The target is a Nuclear transport factor 2 family protein from Bacteria, and the binder is a minibinder of 90 residues.

Target sequence: MSRPLSEILRLENRLMQADQNNDLRAIADLIAEDALISTPLGTTMRKSDVMDALLSAGESFFSRYERSELTLKEYASTIVVNCMIDLENASFSGLYRFTRVWTQIQGGWQVIAGNITARHEVVH

Starting binder sequence: MKTKKEEKRELIRKMYKQFGEPFREFLKEALELSEIGPIPTSDDMSAEELGELILENDVIPSDEAAFSFYKKAGNAGLFSVAHLVEKLKQ

This is the structural model for those sequences.
Amino acid sequence: MSRPLSEILRLENRLMQADQNNDLRAIADLIAEDALISTPLGTTMRKSDVMDALLSAGESFFSRYERSELTLKEYASTIVVNCMIDLENASFSGLYRFTRVWTQIQGGWQVIAGNITARHEVVH
Amino acid sequence: MKTKKEEKRELIRKMYKQFGEPFREFLKEALELSEIGPIPTSDDMSAEELGELILENDVIPSDEAAFSFYKKAGNAGLFSVAHLVEKLKQ
Repeated sequence: MSRPLSEILRLENRLMQADQNNDLRAIADLIAEDALISTPLGTTMRKSDVMDALLSAGESFFSRYERSELTLKEYASTIVVNCMIDLENASFSGLYRFTRVWTQIQGGWQVIAGNITARHEVVH
Repeated sequence: MKTKKEEKRELIRKMYKQFGEPFREFLKEALELSEIGPIPTSDDMSAEELGELILENDVIPSDEAAFSFYKKAGNAGLFSVAHLVEKLKQ
């Protein structure tokens, strides 16, 4: 595994923890100011929207947050990450496909784009 | 055997239990931004009562209401409200 790929894997793990622990510092460090994130609602979310949600929320309510099907593709100064996340909280459980685009900017790697898509809605 | 409407009621109840007042406010905002418009008594209505109006009027919460809820409820709220909106469309 290349050094950039191993670094991105480490940063991806940090983002997973940030999602579960409302870690504002990780989001501030790792998300570009002009990043665009497409949500499962079909809307676009900016970094400030993510920061606002983390500031307003208490503890995360995920009872399951499990990653699978992790793929990293390196293109010069850009790494594309795609994975599945199996999510469960008190109100639902579901599968989501995550894509993140990391680019190397002065001082490190940042996410410049992301997408979260619901995979499948088979009701038990 | 549960109907789709009963499943939606259960989901609304679970979301209120999980998210509390921010979720009740979401249901109110969803109704107010819909074709129904503002409801004078909505401040006094429970999440269950607001949910029944959502279901009775086939209201699909707007992206604006859902995103406002997400900002109050955190990351778990994003996934939960997206799930609810999808269920309401069924």

The structures and the effects described here were all computed with a structural model, not measured; they are likely, but remain unverified.

## Mutant 1: Glu29Leu

The first mutant replaced Glu29, on the binder's helix 2, with leucine. Predicted binding was essentially unchanged, so the starting design remained the best design so far. Neither the acidic glutamate nor the greasy leucine made a lasting contact with the target. The likely reason for the flat result is location: a side chain that does not meet the target has little direct way to influence binding, whatever its chemistry.

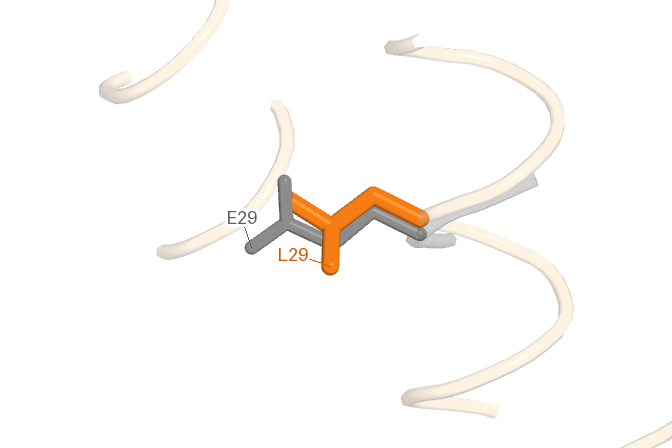
Close-up of Glu29Leu, with the old side chain in gray and the new one in orange; no target residue, which would be blue, is close enough to be drawn. These views use one predicted model apiece and draw its polar contacts as dashes; only those that persist from model to model count as bonds in the text.

## Mutant 2: Phe19Tyr

This mutant carried Phe19Tyr, on the binder's helix 1. The mutation is predicted to stabilize the complex, and the mutant became the best design so far. Phe19 had made only light contact with the target's Asn89 and Ser91, whereas Tyr19 formed a hydrogen bond with Asn89. Nearby, the binder's Met15 came to rest against Ser91 while Lys14 let go of it. A plausible reason is that tyrosine keeps the aromatic ring and adds a hydroxyl, which suits a polar neighbor such as asparagine.

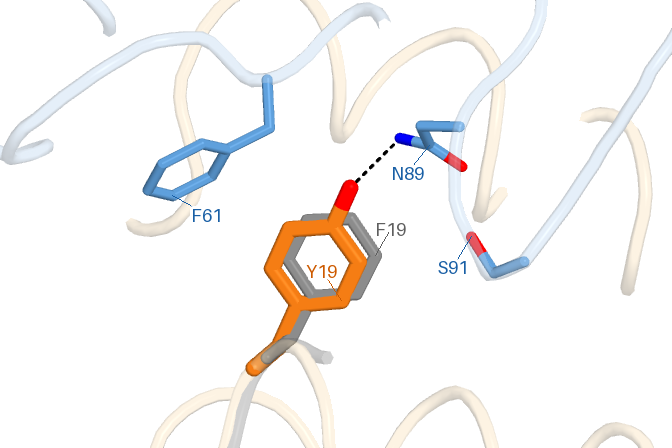
Close-up of Phe19Tyr beside the target's Phe61, Asn89 and Ser91.

## Mutant 3: Phe79Glu

Here Phe79, on the binder's helix 5, became glutamate. The mutation is predicted to destabilize the complex strongly, and it was not carried forward. Phe79 had been surrounded by the target's Pro40, Phe62, Leu87, Phe92, Tyr96, Phe98 and Ile116, a largely hydrophobic and aromatic group. With Glu79, the model could not place the binder reliably, so no new contacts can be described. The probable cause is the loss of an aromatic ring and the arrival of a negative charge in surroundings that offer it little compensation.

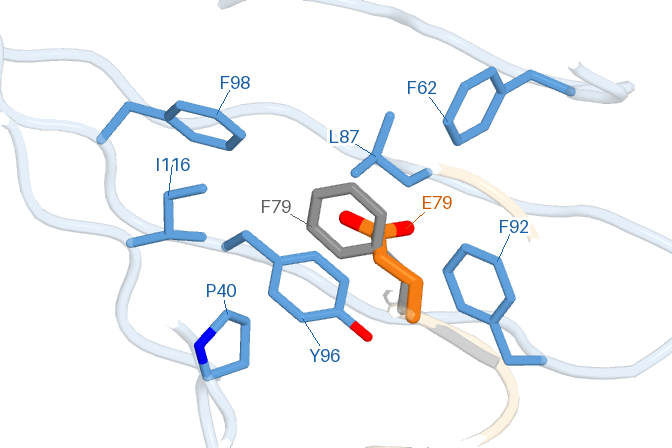
Close-up of Phe79Glu, laid onto the earlier design's pose, with the target's Pro40, Phe62, Leu87, Phe92, Tyr96, Phe98 and Ile116.

## Mutant 4: Glu86Leu

Glu86, also on helix 5 of the binder, was changed to leucine. The predicted effect was negative and large, and the best design so far stayed as it was. Neither side chain held a steady contact with the target. Elsewhere, the binder's Ser80 gained packing against the target's Phe92, and Met15 lost its contact with Ser91. These small shifts do not account for so large a predicted loss, and its cause remains open.

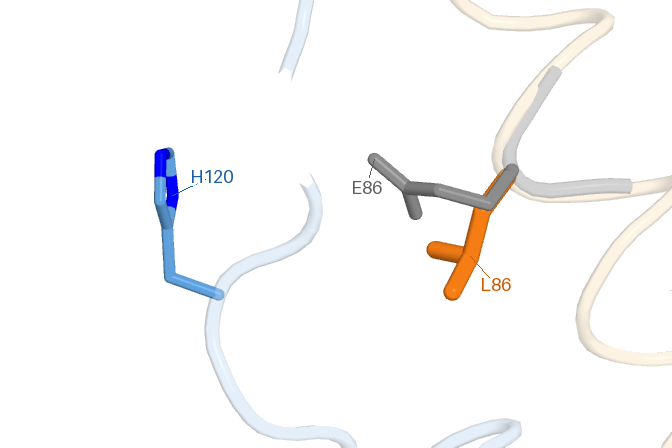
Close-up of Glu86Leu near the target's His120.

## Mutant 5: Lys4Met

This mutant exchanged Lys4, near the start of the binder's helix 1, for methionine. Predicted binding was about the same, and the mutation was not kept. Neither the charged lysine nor the uncharged methionine made a steady contact with the target. As with Glu29, the simplest inference is that this position lies outside the working interface, so a change from charged to hydrophobic had little to act on.

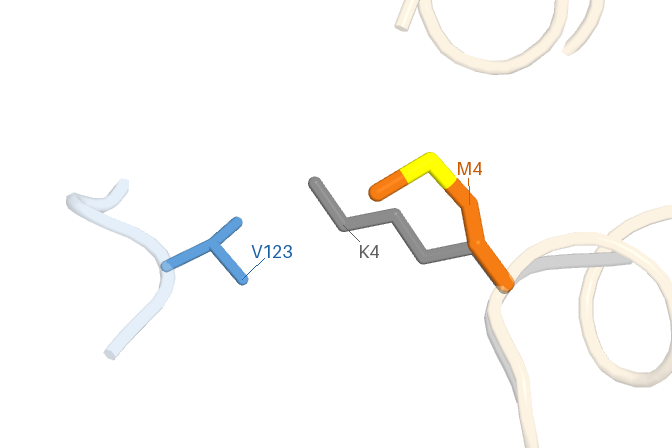
Close-up of Lys4Met, with the target's Val123 drawn.

## Mutant 6: Ala76Phe

Ala76, on the binder's helix 5, was replaced by phenylalanine. This is predicted to weaken binding greatly, and the mutation was dropped. Ala76 had packed against the target's Phe62 while its backbone formed a hydrogen bond to Ser60. Phe76 still packed against Phe62 and added Asp19 and Tyr65, but the backbone bond was gone. The binder also lost Met15's contact with Ser91, Asp63's with Thr43, and the hydrogen bond between Asn75 and Asp19. The large ring probably needed more room than the site offered, disturbing its neighbors.

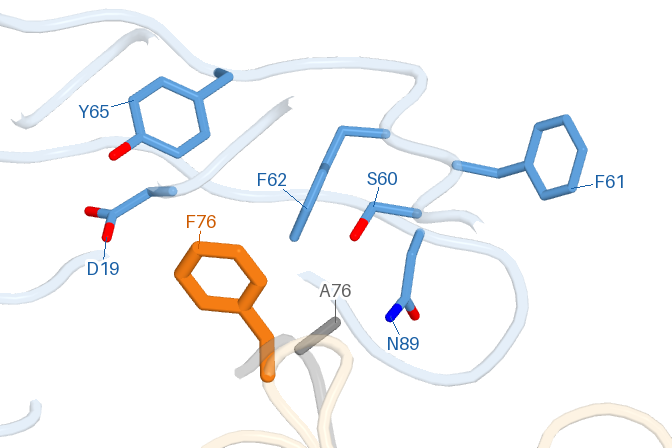
Close-up of Ala76Phe among the target's Asp19, Ser60, Phe61, Phe62, Tyr65 and Asn89.

## Mutant 7: Ala76Val

The same helix 5 position was then given valine, a much smaller step up from alanine. Predicted binding neither rose nor fell appreciably, and the best design so far kept its alanine. Val76 packed against the target's Ser60, Phe61, Phe62 and Asn89, more neighbors than Ala76 had. In exchange, the backbone hydrogen bond to Ser60 disappeared, as did Met15's contact with Ser91. Gains and losses may have offset each other; a modest side chain appears tolerable here where phenylalanine was not.

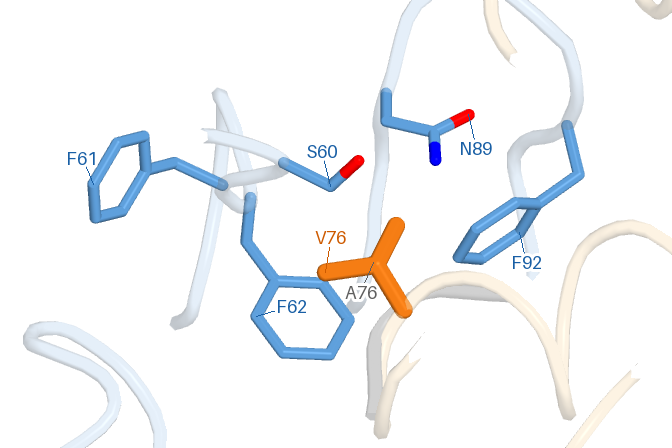
Close-up of Ala76Val with the target's Ser60, Phe61, Phe62, Asn89 and Phe92.

## Mutant 8: Tyr70Leu

Tyr70, on the binder's helix 4, became leucine. Predicted binding was far weaker, and the tyrosine was retained. Tyr70 had packed against the target's Met45 and Ala53; Leu70 made only fleeting contact with Leu41 and Ala53. Three contacts appeared elsewhere, Lys14 with Ser91, Gln18 with Ala90 and Ser80 with Phe92, yet they did not rescue the mutant. Leucine is hydrophobic too, so the likely deficit is the size and aromatic surface of tyrosine, which leucine cannot replace against Met45.

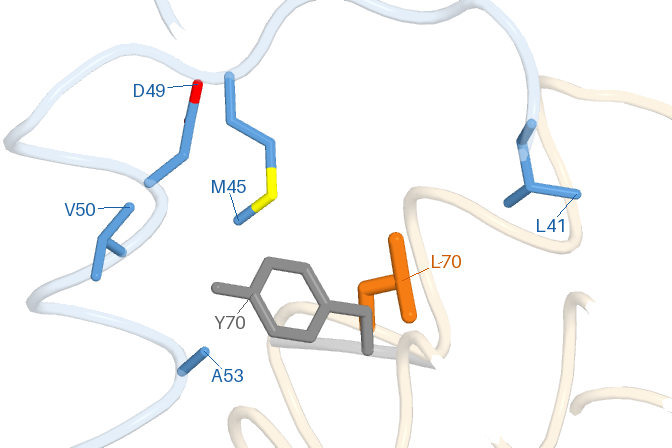
Close-up of Tyr70Leu with the target's Leu41, Met45, Asp49, Val50 and Ala53.

## Mutant 9: Ala66Met

At Ala66, on the binder's helix 4, methionine was introduced. The mutation is predicted to destabilize the complex by a wide margin, leaving the best design so far in place. Ala66 had packed against the target's Leu41. With Met66, the model gave no dependable arrangement of the two proteins, so its contacts cannot be read. Methionine and leucine are both hydrophobic, which makes polarity an unlikely culprit; the longer side chain more probably lacked space where the small alanine had fitted.

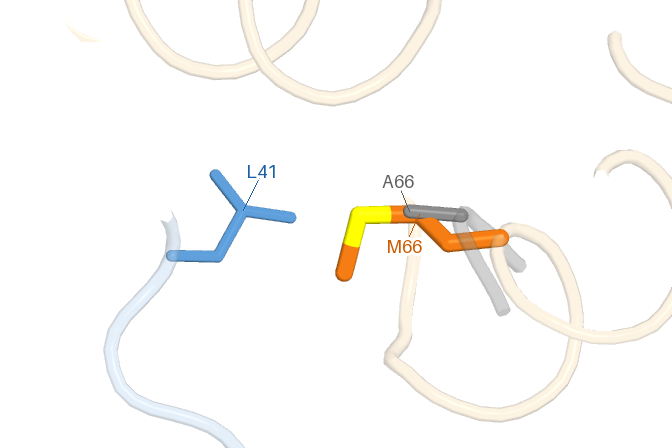
Close-up of Ala66Met beside the target's Leu41.

## Mutant 10: Ala73Val

This mutant changed Ala73, on the binder's helix 4, to valine. The predicted effect was negative, and the alanine stayed. Both side chains only grazed the target's Ala57, and no other change in contacts was seen. The contacts therefore do not explain the predicted loss. Valine's extra bulk may have been unwelcome to the helix or its surroundings, but that is a tentative reading.

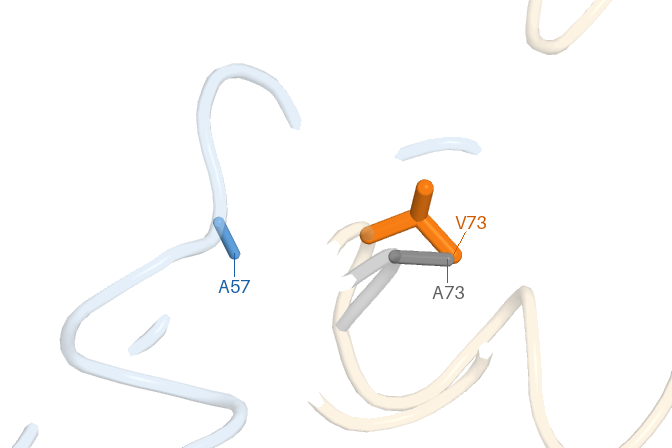
Close-up of Ala73Val near the target's Ala57.

## Mutant 11: Ala66Val

Position 66 on helix 4 was revisited, this time with valine. The mutant is predicted to bind less well than the best design so far, and it was set aside. Val66 kept the packing against the target's Leu41 that Ala66 had made, but the binder's Ala82 lost its contact with Pro40. One explanation fits both this mutant and Ala66Met: side chains larger than alanine seem to crowd this spot, even when they are hydrophobic like the leucine they face.

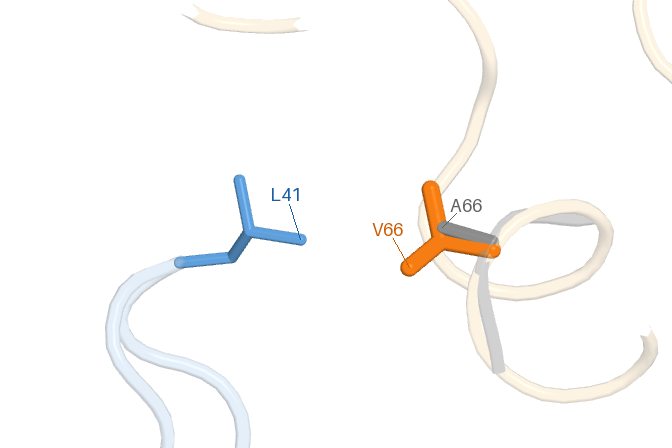
Close-up of Ala66Val beside the target's Leu41.

## Mutant 12: Phe79Lys

Phe79 on helix 5 was exchanged for lysine. Predicted binding was much weaker, and phenylalanine was kept. The ring had still been packed among the target's Pro40, Phe62, Leu87, Phe92, Tyr96, Phe98 and Ile116. Once Lys79 took its place, the model found no trustworthy pose. Glutamate had fared similarly, so the sign of the charge seems to matter less than the charge itself, together with the missing aromatic ring.

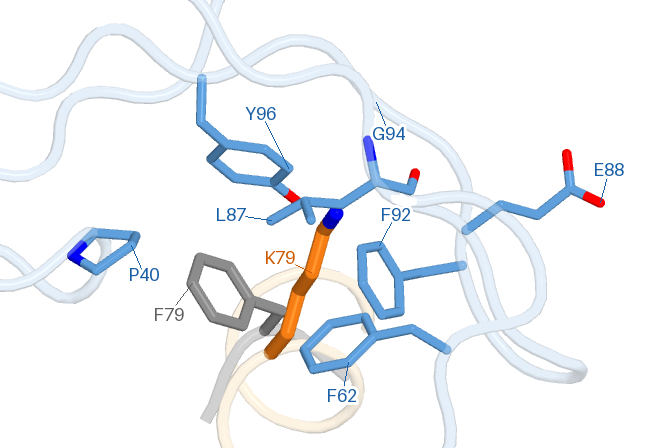
Close-up of Phe79Lys, laid onto the earlier design's pose, with the target's Pro40, Phe62, Leu87, Glu88, Phe92, Gly94 and Tyr96.

## Mutant 13: Asp63Ala

Asp63, on the binder's helix 4, was replaced by alanine. This mutation is predicted to strengthen binding, and the mutant became the best design so far. Asp63 had packed against the target's Thr43; Ala63 only brushed Leu41 and Thr43, while the binder's Phe67 gained packing on Thr43. Three other contacts were lost: Met15 with Ser91, and Phe79 and Ala82 with Pro40. Removing a charge with no opposite partner, next to hydrophobic Leu41, may have outweighed those losses.

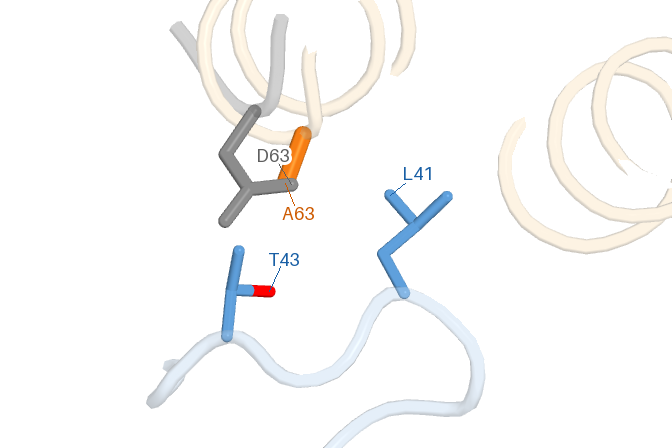
Close-up of Asp63Ala with the target's Leu41 and Thr43.

## Mutant 14: Phe79Leu

Phe79 on helix 5 was changed to leucine, an uncharged and hydrophobic choice. The mutation is nevertheless predicted to weaken binding severely, so it was rejected. Leu79 kept Leu87, Phe92 and Tyr96 of the target, regained Pro40, and formed a backbone hydrogen bond to Tyr96, but it lost Phe62, Phe98 and Ile116. Leu78, Ser80 and Ala82 picked up contacts with Met45, Phe92 and Pro40, respectively, while Leu11 lost Ser91 and Phe67 lost Leu41 and Thr43. Hydrophobicity alone was apparently insufficient; leucine lacks the ring that filled this pocket.

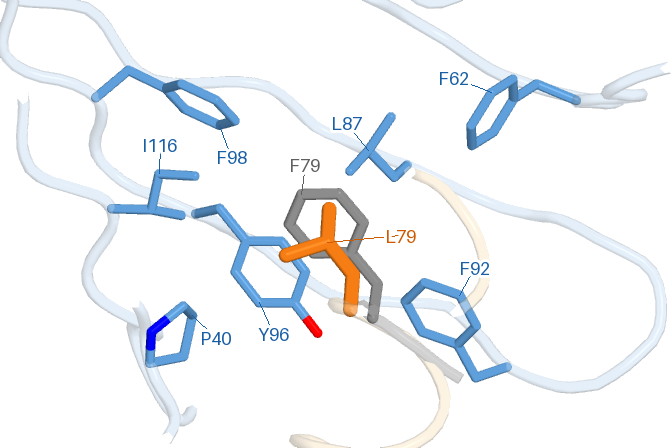
Close-up of Phe79Leu with the target's Pro40, Phe62, Leu87, Phe92, Tyr96, Phe98 and Ile116.

## Mutant 15: Val81Ile

Val81, on the binder's helix 5, became isoleucine. Predicted binding was stronger, and the mutant was taken forward as the best design so far. Both side chains packed against the target's Leu41, and the binder's Met15 regained its contact with Ser91. Isoleucine is slightly larger than valine and equally nonpolar, so it probably offered Leu41 a little more hydrophobic surface.

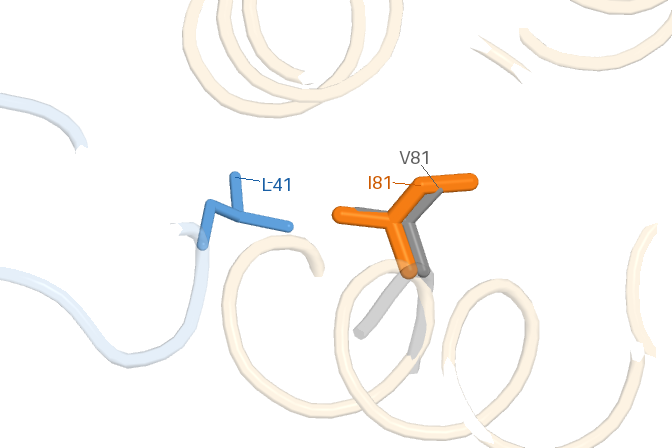
Close-up of Val81Ile beside the target's Leu41.

## Mutant 16: Lys14Glu

Lys14, on the binder's helix 1, was switched to glutamate, reversing its charge. There was no clear predicted change, and lysine remained in the best design so far. Lys14 had touched the target's Ala90 lightly; Glu14 packed against both Ala90 and Ser91. Neither neighbor carries a charged side chain, which may be why reversing the charge mattered so little, and the added contact brought no predicted benefit.

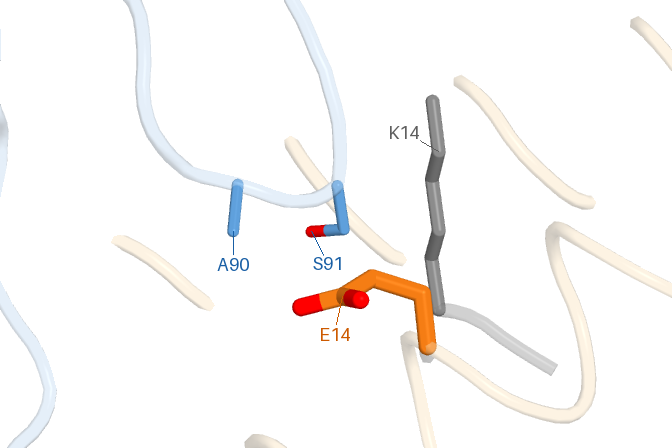
Close-up of Lys14Glu near the target's Ala90 and Ser91.

## Mutant 17: Glu86Val

Glu86 on helix 5 was mutated to valine. The mutant is predicted to bind more weakly, and glutamate was kept. In the best design so far, Glu86 now packed against the target's His120, a contact that Val86 did not make. An acidic side chain can suit histidine, which may carry a positive charge, and both leucine and valine give that up. This remains a partial explanation, since Glu86 had shown no steady contact when leucine was tried.

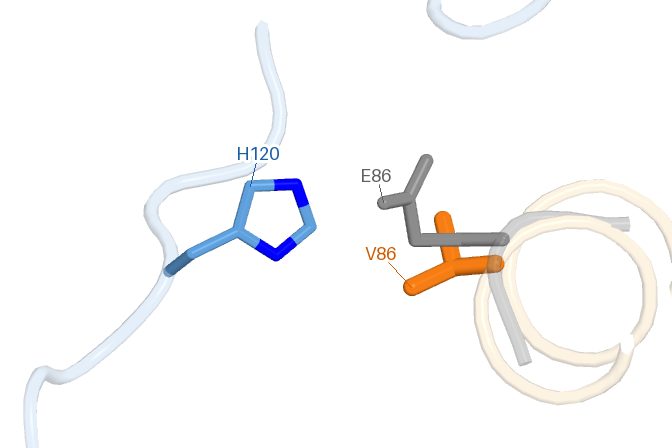
Close-up of Glu86Val near the target's His120.

## Mutant 18: Phe79Trp

Phe79 on helix 5 was replaced by tryptophan, a larger aromatic residue. The predicted effect was strongly negative, and the best design so far was unchanged. Trp79 still packed against the target's Phe62, Leu87, Phe92, Tyr96, Phe98 and Ile116, and gained a backbone hydrogen bond to Tyr96; the binder's Ala82 lost Leu41. The contact list alone does not explain the size of the loss, but the bulkier ring system may fit poorly in a pocket that suits phenylalanine.

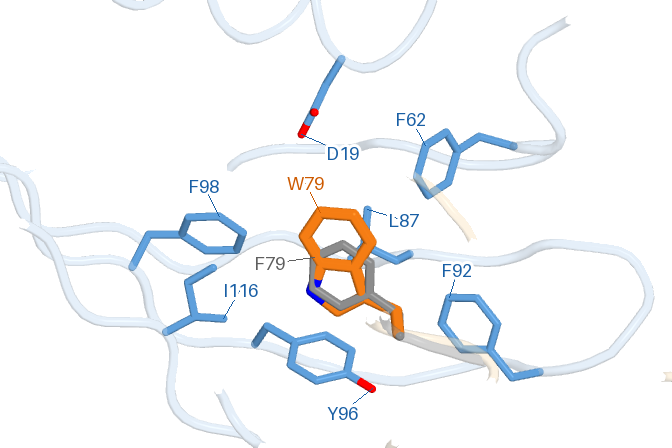
Close-up of Phe79Trp with the target's Asp19, Phe62, Leu87, Phe92, Tyr96, Phe98 and Ile116.

## The final design and what this target wants

The best design overall was the mutant that added Val81Ile to Phe19Tyr and Asp63Ala. It is predicted to bind far more strongly than the starting design.

Final binder sequence: MKTKKEEKRELIRKMYKQYGEPFREFLKEALELSEIGPIPTSDDMSAEELGELILENDVIPSAEAAFSFYKKAGNAGLFSIAHLVEKLKQ

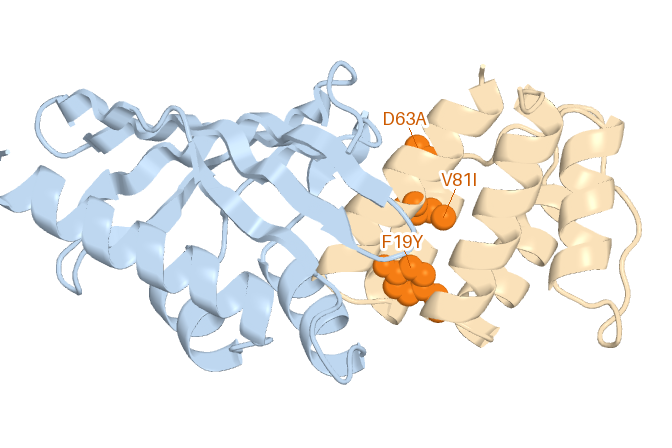
The whole final complex, with the target in pale blue, the binder in pale orange, and the side chains that differ from the start, at positions 19, 63 and 81, as orange spheres.

The predictions favor a binder that puts phenylalanine at position 79, into the target's pocket of Phe62, Leu87, Phe92, Tyr96, Phe98 and Ile116. Charged residues, leucine and tryptophan were all predicted to be much worse there. Position 70 favors tyrosine against Met45 and Ala53, with leucine a poor substitute.

Around the target's Leu41, the predictions favor small or modest nonpolar side chains: alanine at 66, where valine and methionine both lost ground; alanine rather than aspartate at 63; and isoleucine over valine at 81. At position 76, facing Phe62, alanine and valine scored alike, but phenylalanine is best avoided. Alanine is also preferred at 73, for reasons the contacts leave unclear.

Toward Asn89 and Ser91, polar groups look useful. Tyr19 is predicted to bond with Asn89, Gln18 with Ser91, and Ser80 with both, though Gln18 and Ser80 were never varied. The same caution applies to Lys71, whose modelled salt bridge with Asp49 is sensible chemistry but untested. Glutamate is favored at 86, near His120, over leucine or valine, with the cause only partly understood.

Changes at positions 4, 14 and 29 had little predicted effect, so these sites appear to be poor places to look for stronger binding, at least with the substitutions tried.